The target was pyrimidine/purine nucleoside phosphorylase from Prochlorococcus marinus, an enzyme that uses phosphate to split nucleosides into base and sugar phosphate; the chain studied may be one domain of it.

Target sequence: MIQKKTLGVMLEGGYEFKTASRKLMQIHSGKLNVKIEGDQDWTFITEGMDFNVPKNSSFCLEVLELVNYTCSYFDD

The binder was a nanobody, a single antibody domain that reaches its target mainly through three loops, CDR1 to CDR3. Residues are numbered sequentially along each chain as shown.

Starting nanobody: QVQLVESGGGLVQPGGSLRLSCAASGFTVSDYTMAWFRQAPGKEREGVSWLSSFGDFPTYVDSVKDRFTISRHNANNTVYLQMNMLKPEDTAIYYCAAWPAVTGDDLGEPERYWGQGTQVTVSS

Predicted complex (target, then binder):
Amino acid sequence: MIQKKTLGVMLEGGYEFKTASRKLMQIHSGKLNVKIEGDQDWTFITEGMDFNVPKNSSFCLEVLELVNYTCSYFDD
Amino acid sequence: QVQLVESGGGLVQPGGSLRLSCAASGFTVSDYTMAWFRQAPGKEREGVSWLSSFGDFPTYVDSVKDRFTISRHNANNTVYLQMNMLKPEDTAIYYCAAWPAVTGDDLGEPERYWGQGTQVTVSS
């Protein structure tokens, strides 16, 4: 079930986030690499792609070009 | 108080090596993203390497890949940048930076902390 949905902008640079709820990140423009806790390698994400982050986890982003995104939060 | 103190810069010949140190206080280095940036004369500051608080996610810009190694040493609360195969274009002031993971579930911009910098000069 979706608890909320937010729109945002991320500037170029590195980010680390710790999650409580499961998230769906939808990328509307820009470029980033993502690495979720437990992954071996970074995954390249660009316009029109999305990725899921499990609840009670963490993830890192390397924003290569300014990113516009939607983040959906789920109460699973 | 968060404080970052860089050391280990100096003058070195092309092909040489240096190891930079960033001693941290006011926080535990394993809890923060630790990063190295550099700024060459007349240029904007650029990222060089990042190490996530997970400890297993090192990132390097393409120009330093396979030559530079970032490492975290928790026992002395210090982060290092081992720089090998140095080139004149690596000449810059090198800055240590640190920021916490964004917590509380919402996405946002972390507060970033900077050291004072240490000069690295690669010249024959």

The structures and the binding outcomes described here were all computed, and nothing was measured. Whether any of these designs binds in reality is unknown.

The site lay largely on β-strands of the target and mixed several kinds of surface. Phe17, Met25, Phe59, Tyr69 and Cys71 offered a mostly hydrophobic patch, Lys4 and Lys23 supplied positive charge, and Glu16 supplied negative charge. In the starting model, CDR3 did most of the work. The binder's Leu107 sat on the hydrophobic patch, its Asp105 and Asp106 formed salt bridges with target Lys23 and Lys4, and the backbone of its Val102 paired with that of target Glu16 and Lys18. From CDR2, Phe54 packed near target Glu16 and Cys60. This nanobody served as the first reference.

The first design carried one CDR3 mutation, Gly108Asp. The binder with Gly108Asp was predicted to outbind the reference, by a plain margin, and it became the new reference. Gly108 had made only marginal contact with target Phe17, and Asp108 did little more, grazing Phe17 and Tyr69. Larger changes appeared elsewhere. The side chain of Thr33 gained a hydrogen bond to the backbone of target Gly14 and Trp50 gained packing on Glu12, whereas Ser53 lost a side-chain hydrogen bond to Glu16 and Asp105 lost its packing on Tyr73. The benefit may have come from this resettling, since the new side chain's own contacts do not account for it.

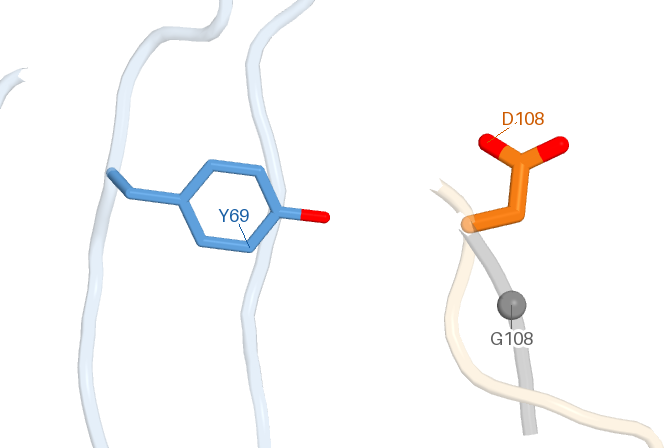
Close-up of Gly108Asp, with the old side chain in gray, the new one in orange and target Tyr69 in blue. In every panel, a dashed line is a polar contact in that particular model; a bond that most other predictions lack is treated as absent in the text.

The second design changed the neighbouring stretch of CDR3 through Val102Lys. The predicted annotation for Val102Lys was strongly affinity-reducing, and the reference stayed as it was. Val102 had paired through its backbone with target Glu16 and Lys18 while its side chain packed on Phe17. Lys102 could not be placed reliably in the model. A likely reason is charge: the mutation brought a positive side chain close to the target's own Lys18.

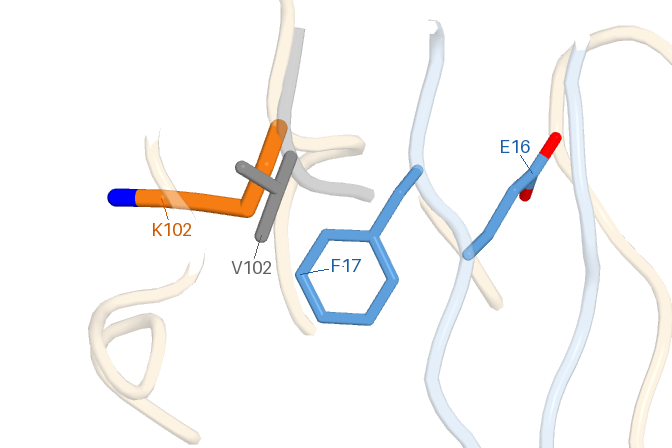
Close-up of Val102Lys, with target Glu16 and Phe17 drawn.

The next design turned to CDR2 with Phe54Ile. With Phe54Ile in place, predicted binding fell, though not drastically, and the mutation was not kept. In the reference, Phe54 packed on target Gly14, Tyr15, Trp42, Cys60 and Glu62. The position of Ile54 was uncertain, so its contacts could not be compared directly. The loss is consistent with this partly aromatic surface favoring a flat ring over a branched aliphatic chain.

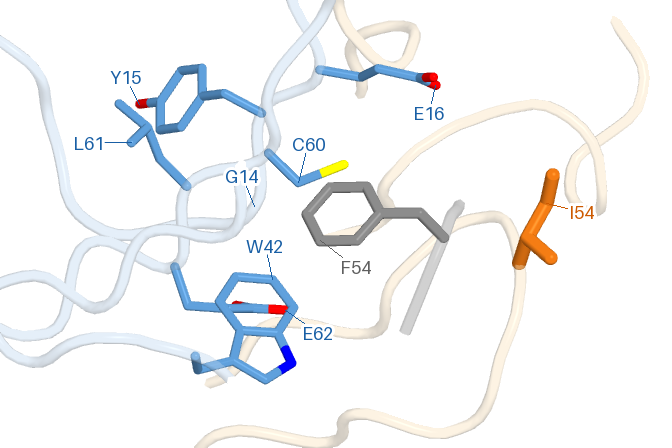
Close-up of Phe54Ile, laid onto the pose of the earlier design, with target Gly14, Tyr15, Glu16, Trp42, Cys60, Leu61 and Glu62 drawn.

The same residue was then changed differently, by Phe54Tyr. The binder with Phe54Tyr was predicted to outbind the reference, again by a plain margin, and it replaced it. Tyr54 kept the packing on target Tyr15, Trp42 and Cys60 and added Glu16. Its side chain also formed hydrogen bonds to the backbone of Leu61 and to Glu62. In exchange, the binder's Leu107 lost its packing on Tyr69. The inference is simple: tyrosine retained the aromatic ring and added a polar hydroxyl where the target offered polar partners.

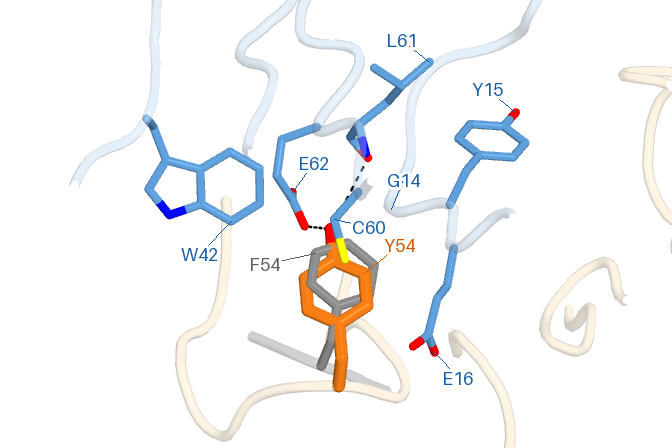
Close-up of Phe54Tyr, with target Gly14, Tyr15, Glu16, Trp42, Cys60, Leu61 and Glu62 drawn.

Four CDR3 mutations were then combined: Trp99Val, Gly104Glu, Leu107Phe and Glu109Thr. The predicted annotation for the combination was strongly affinity-reducing, and the reference was retained. Trp99 had packed on target Gly13 and Tyr15, with a side-chain hydrogen bond to the backbone of Gly14. Leu107 had filled the patch formed by Phe17, Lys23, Met25, Phe59 and Cys71, while its backbone bonded to Tyr69 and Tyr73. Gly104 and Glu109 had touched the target only lightly, near Lys18 and near Val9 to Leu11 respectively. None of the replacements had a dependable position. Valine cannot replace the bulk or ring of tryptophan, which may have contributed, but the combination does not show which mutation did the harm.

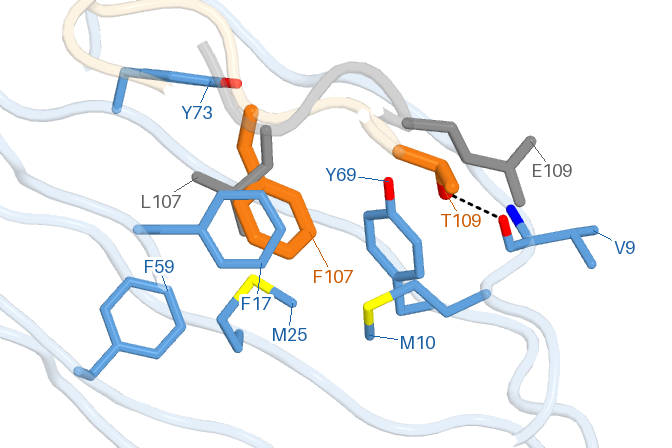
Close-up of Leu107Phe and Glu109Thr, with target Val9, Met10, Phe17, Met25, Phe59, Tyr69 and Tyr73 drawn.

Another combination joined Thr33Pro in CDR1 to Val102Tyr, Asp105Phe and Leu107Ile in CDR3. With these mutations in place, predicted binding fell steeply, and the design was set aside. Thr33 had bonded to the backbone of target Gly14. Asp105 had formed a salt bridge with Lys23, side-chain hydrogen bonds to Ser21 and to the backbone of Ala20 and Ser21, and a backbone hydrogen bond to Lys23. Val102 and Leu107 had held the strand and patch contacts already described. All four new residues were poorly defined in the model. Replacing a negative charge with a hydrophobic ring opposite Lys23 is a plausible contributor, although the effects cannot be separated.

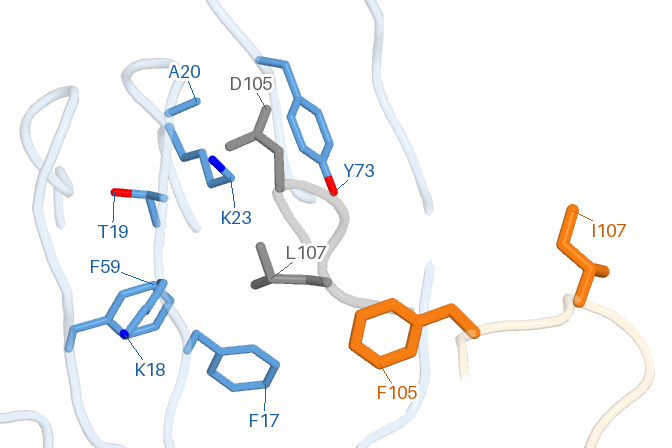
Close-up of Leu107Ile and Asp105Phe, laid onto the pose of the earlier design, with target Phe17, Lys18, Thr19, Ala20, Lys23, Phe59 and Tyr73 drawn.

Thr59His altered CDR2 alone. The binder with Thr59His was predicted to underperform the reference, by a plain margin, and the mutation was dropped. Thr59 had made a hydrogen bond to target Glu62. His59 came only marginally close to Glu62 and Leu64, without that bond. The bulkier ring probably fitted less well than the small hydroxyl side chain.

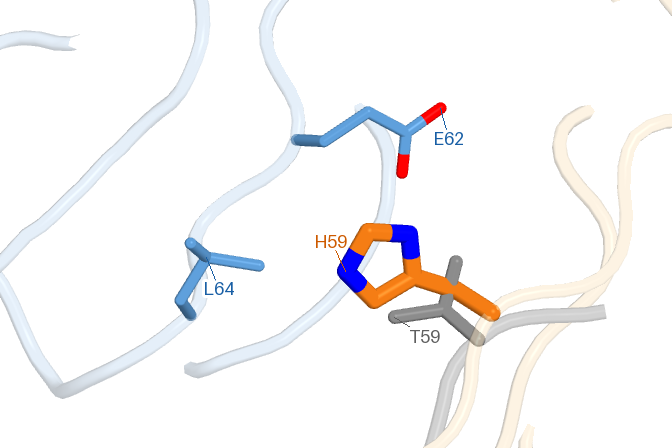
Close-up of Thr59His, with target Glu62 and Leu64 drawn.

The following design combined Tyr54Ile in CDR2 with Trp99Val, Asp105Leu and Glu109Val in CDR3. The predicted annotation for this set was strongly affinity-reducing, leaving the reference unchanged. The mutations replaced the Tyr54 side chain that bonded to Glu62 and the backbone of Leu61, the Trp99 side chain at Gly13 to Tyr15, and the Asp105 charge paired with Lys23. Glu109 had made only slight contact. No replacement was placed with confidence. The shared change was a loss of polarity, which may explain part of the fall, but no single mutation can be blamed.

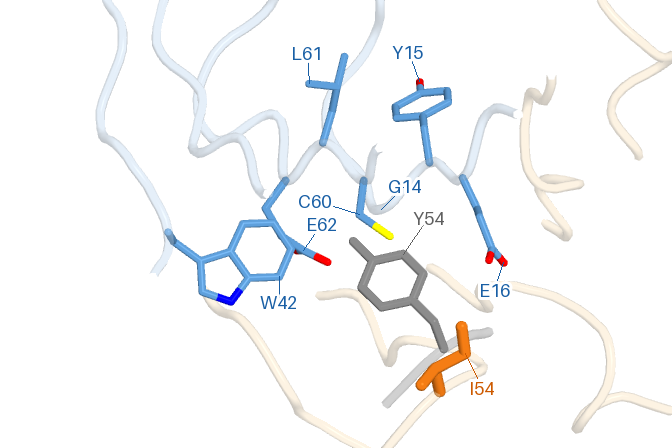
Close-up of Tyr54Ile, laid onto the pose of the earlier design, with target Gly14, Tyr15, Glu16, Trp42, Cys60, Leu61 and Glu62 drawn.

Asp105Thr then tested one CDR3 position by itself. With Asp105Thr in place, predicted binding fell steeply, and Asp105 was kept. The reference residue held target Lys23 through a salt bridge and a backbone hydrogen bond, and its side chain also bonded to Ser21 and to the backbone of Ala20 and Ser21. Thr105 had no trustworthy placement. Threonine is polar but uncharged, so the lost salt bridge is the likeliest cause.

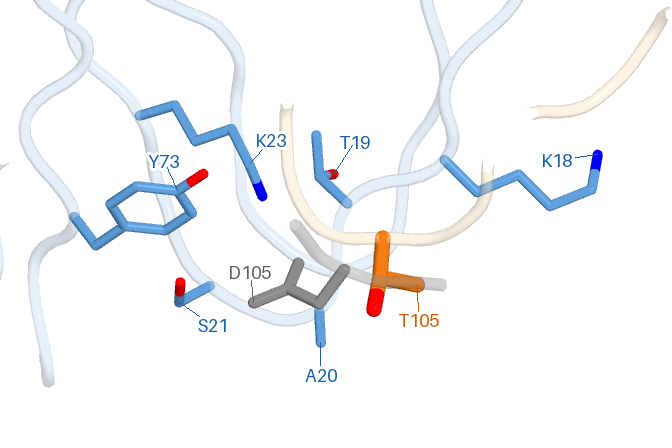
Close-up of Asp105Thr, with target Lys18, Thr19, Ala20, Ser21, Lys23 and Tyr73 drawn.

Leu107Glu likewise stood alone. The binder with Leu107Glu was predicted to underperform the reference by a wide margin, and it was discarded. Leu107 had packed on target Phe17, Lys23, Met25, Phe59 and Cys71, with backbone bonds to Tyr69 and Tyr73; Glu107 merely skimmed Phe17. Nearby, Tyr54 and Ala101 lost packing on Glu16, and Val102 lost its backbone bond to Lys18, while Glu109 gained packing on Tyr15. A charged side chain was probably a poor match for a largely hydrophobic patch.

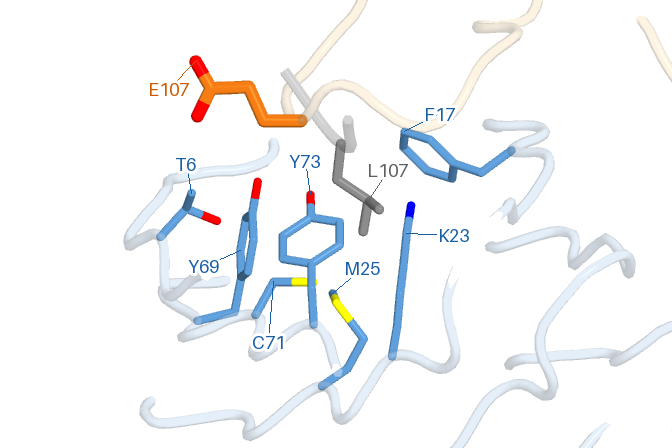
Close-up of Leu107Glu, with target Thr6, Phe17, Lys23, Met25, Tyr69, Cys71 and Tyr73 drawn.

In CDR2, Ser52Gln came next. The predicted annotation for Ser52Gln was strongly affinity-reducing, and Ser52 remained in the reference. Ser52 had formed a hydrogen bond to target Glu62. Gln52 lost it and came only slightly near Glu16, Trp42 and Cys60. Tyr54 meanwhile gave up its packing on Tyr15, Trp42 and Cys60, although Leu107 gained contact with Tyr69. The longer glutamine may have crowded Tyr54 out of its place.

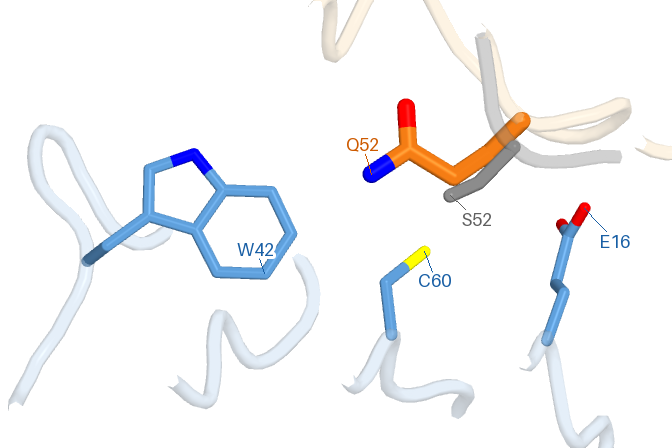
Close-up of Ser52Gln, with the old binder laid onto the new pose and target Glu16, Trp42 and Cys60 drawn.

Arg112Leu addressed the far end of CDR3. With Arg112Leu in place, predicted binding fell sharply, and the arginine was retained. Arg112 had packed on target Leu11 and made a hydrogen bond to Tyr15. The position of Leu112 was unclear. Leucine is hydrophobic but cannot form a side-chain hydrogen bond, and that missing polarity is the probable reason.

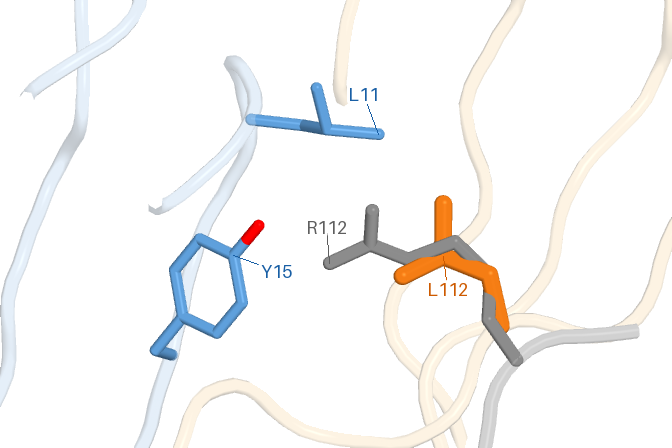
Close-up of Arg112Leu, laid onto the pose of the earlier design, with target Leu11 and Tyr15 drawn.

Position 54 was revisited with Tyr54Trp. The binder with Tyr54Trp was predicted to underperform the reference by a large margin, so Tyr54 stayed. Trp54 packed on target Glu16, Ser58, Phe59 and Cys60 and bonded to Ser58, but it lost the hydrogen bonds to Glu62 and the backbone of Leu61. Other residues shifted too. Ser53 gained a bond to Glu16, and Trp99 and Glu109 gained packing on Gly14 and Tyr15. Thr33 lost its bond to the backbone of Gly14, and Phe37 and Trp50 lost packing on Leu11 and Glu12. The larger ring system seems to have been too big for the place tyrosine occupied.

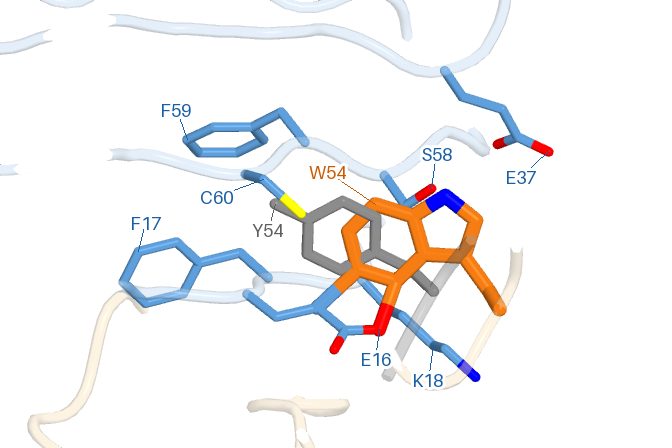
Close-up of Tyr54Trp, with the old binder laid onto the new pose and target Glu16, Phe17, Lys18, Glu37, Ser58, Phe59 and Cys60 drawn.

Ala101Asn introduced a polar side chain into CDR3. The predicted annotation for Ala101Asn was affinity-reducing, to a plain extent, and alanine was kept. Ala101 had packed on target Glu16; Asn101 did the same and added a hydrogen bond to it. The contacts therefore do not explain the loss.

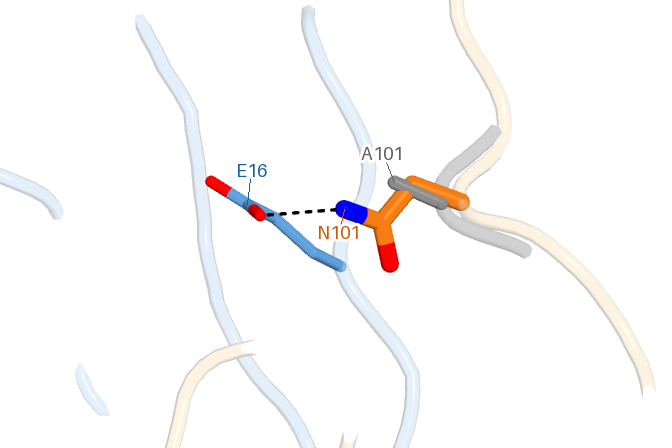
Close-up of Ala101Asn, with target Glu16 drawn.

Glu109Val was then examined without companions. With Glu109Val in place, predicted binding fell by a plain amount, and the mutation was rejected. Glu109 had made slight contact with target Val9, Met10 and Leu11, and Val109 made similarly slight contact with Val9, Met10 and Tyr69. Leu107 even gained packing on Tyr69. Nothing in these contacts accounts clearly for the result.

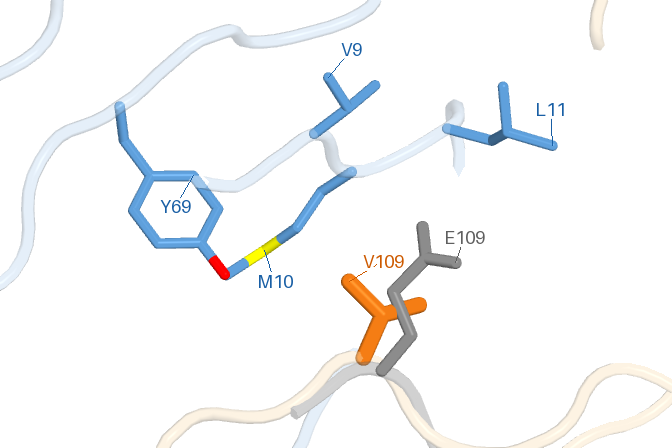
Close-up of Glu109Val, with target Val9, Met10, Leu11 and Tyr69 drawn.

Trp99Tyr exchanged one aromatic residue of CDR3 for another. The binder with Trp99Tyr was predicted to underperform the reference by a wide margin, and Trp99 was retained. The tryptophan had packed on target Gly13 and Tyr15 and bonded to the backbone of Gly14, whereas Tyr99 had no firm position. Both residues are aromatic and polar at one point, so the smaller size of tyrosine is the likelier reason.

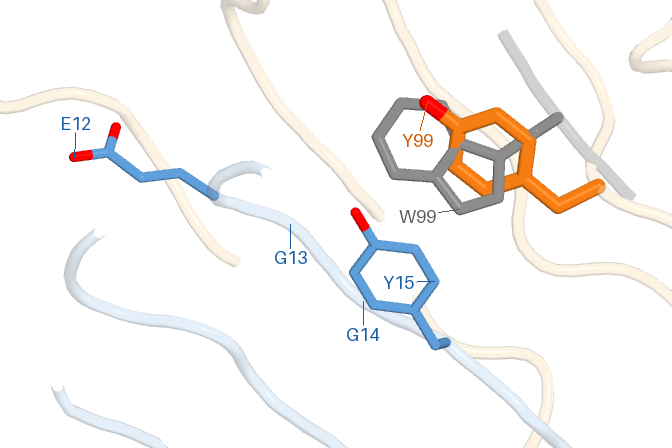
Close-up of Trp99Tyr, with target Glu12, Gly13, Gly14 and Tyr15 drawn.

A further combination brought together Tyr54Val and Phe57Asn in CDR2 with Asp105His and Asp108Asn in CDR3. The predicted annotation for the combination was strongly affinity-reducing, and the reference was unaltered. Tyr54 and Asp105 had made the extensive contacts described above, Phe57 had packed on target Glu62, and Asp108 had lightly touched Phe17. The replacements were not resolved into a reliable arrangement. Loss of the negative charge facing Lys23 may have mattered, but the design cannot apportion the damage.

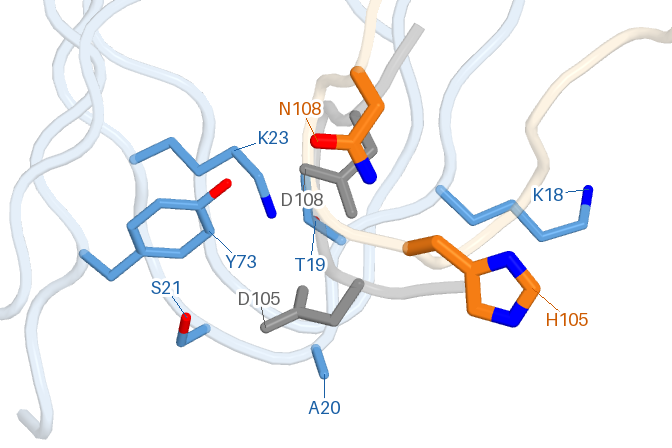
Close-up of Asp105His and Asp108Asn, with target Lys18, Thr19, Ala20, Ser21, Lys23 and Tyr73 drawn.

Ala101Leu placed a larger hydrophobic side chain where asparagine had been tried. With Ala101Leu in place, predicted binding fell by a plain amount, and Ala101 stayed. Leu101 packed on target Lys18 as well as Glu16, and Leu107 gained packing on Tyr69. More contact thus accompanied weaker predicted binding, a result the contacts leave unexplained.

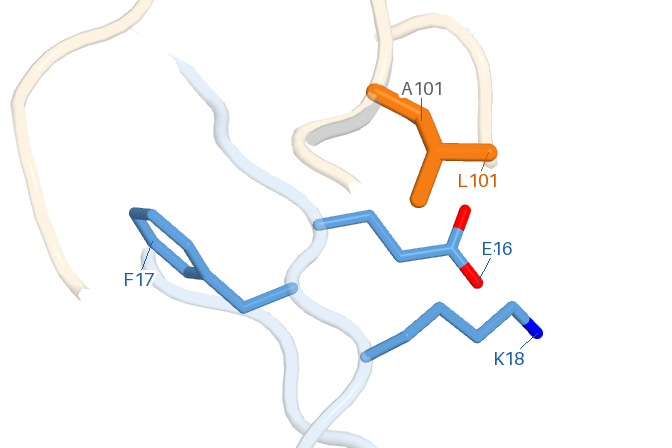
Close-up of Ala101Leu, with target Glu16, Phe17 and Lys18 drawn.

The next design combined Pro58Ala in CDR2 with Val102Gln, Leu107Ile and Arg112Tyr in CDR3. The binder with these four mutations was predicted to outbind the reference by a large margin, and it became the new reference. Position 58 had no steady contact with the target before or after. Gln102 kept the backbone pairing with Glu16 and the packing on Phe17, but lost the pairing with Lys18. Ile107 preserved the contacts of Leu107 and added packing on Tyr69. Tyr112 kept the packing on Leu11 and the hydrogen bond to Tyr15, and added packing on Tyr15 and a side-chain hydrogen bond to the backbone of Leu11. The aromatic, polar character of Tyr112 offers one plausible reason for the gain, but the share of each mutation is unknown.

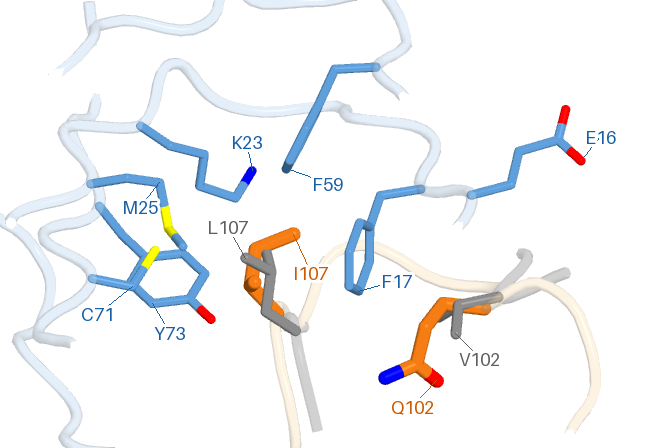
Close-up of Leu107Ile and Val102Gln, with target Glu16, Phe17, Lys23, Met25, Phe59, Cys71 and Tyr73 drawn.

No further designs followed, so this last one was the overall best, with predicted binding far stronger than that of the starting nanobody. It carried Phe54Tyr, Pro58Ala, Val102Gln, Leu107Ile, Gly108Asp and Arg112Tyr.

Final nanobody: QVQLVESGGGLVQPGGSLRLSCAASGFTVSDYTMAWFRQAPGKEREGVSWLSSYGDFATYVDSVKDRFTISRHNANNTVYLQMNMLKPEDTAIYYCAAWPAQTGDDIDEPEYYWGQGTQVTVSS

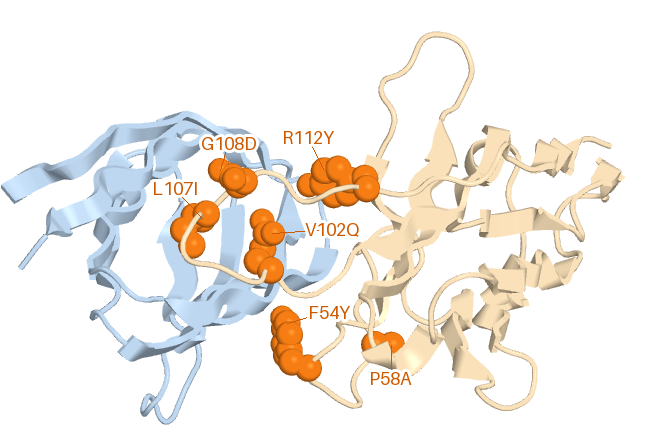
The whole final complex, with the target in pale blue, the binder in pale orange and the side chains that differ from the starting nanobody shown as orange spheres.

Taken together, the predictions favored a binder that matched each part of this mixed surface with a different chemistry. Opposite target Lys23, position 105 called for aspartate: threonine alone was heavily penalized, and phenylalanine, leucine and histidine appeared only in combinations that failed. Over the hydrophobic patch around Phe17, Met25 and Phe59, position 107 suited an aliphatic side chain. Leucine served well and isoleucine was present in the best design, although it also occurred in a failed combination; glutamate was strongly disfavored.

Position 54 favored tyrosine, which joined an aromatic ring to hydrogen bonds with Glu62 and the backbone of Leu61. Phenylalanine was predicted to be weaker, isoleucine weaker still, and tryptophan much worse than tyrosine. Position 99, by contrast, favored tryptophan over tyrosine. Near Glu62, the small hydroxyl side chains of Ser52 and Thr59 were preferred to the larger replacements tried. At position 112, a side chain able both to pack on Leu11 and to bond to Tyr15 appeared suitable, as arginine and tyrosine did; leucine was not.

Other lessons are less certain. Position 102 tolerated glutamine within the best combination but not lysine alone. Position 101 favored alanine over asparagine and leucine, and position 109 favored glutamate over valine, for reasons the contacts do not reveal. Aspartate was preferred to glycine at position 108 despite its slight contact. Asp106, which formed a salt bridge with target Lys4 in the final model, was never varied, so its importance remains an inference. For this target, the predictions advise against removing the negative charge at position 105, placing charge in the hydrophobic patch, or enlarging side chains beside Glu62, and they caution that added contacts alone do not ensure stronger predicted binding.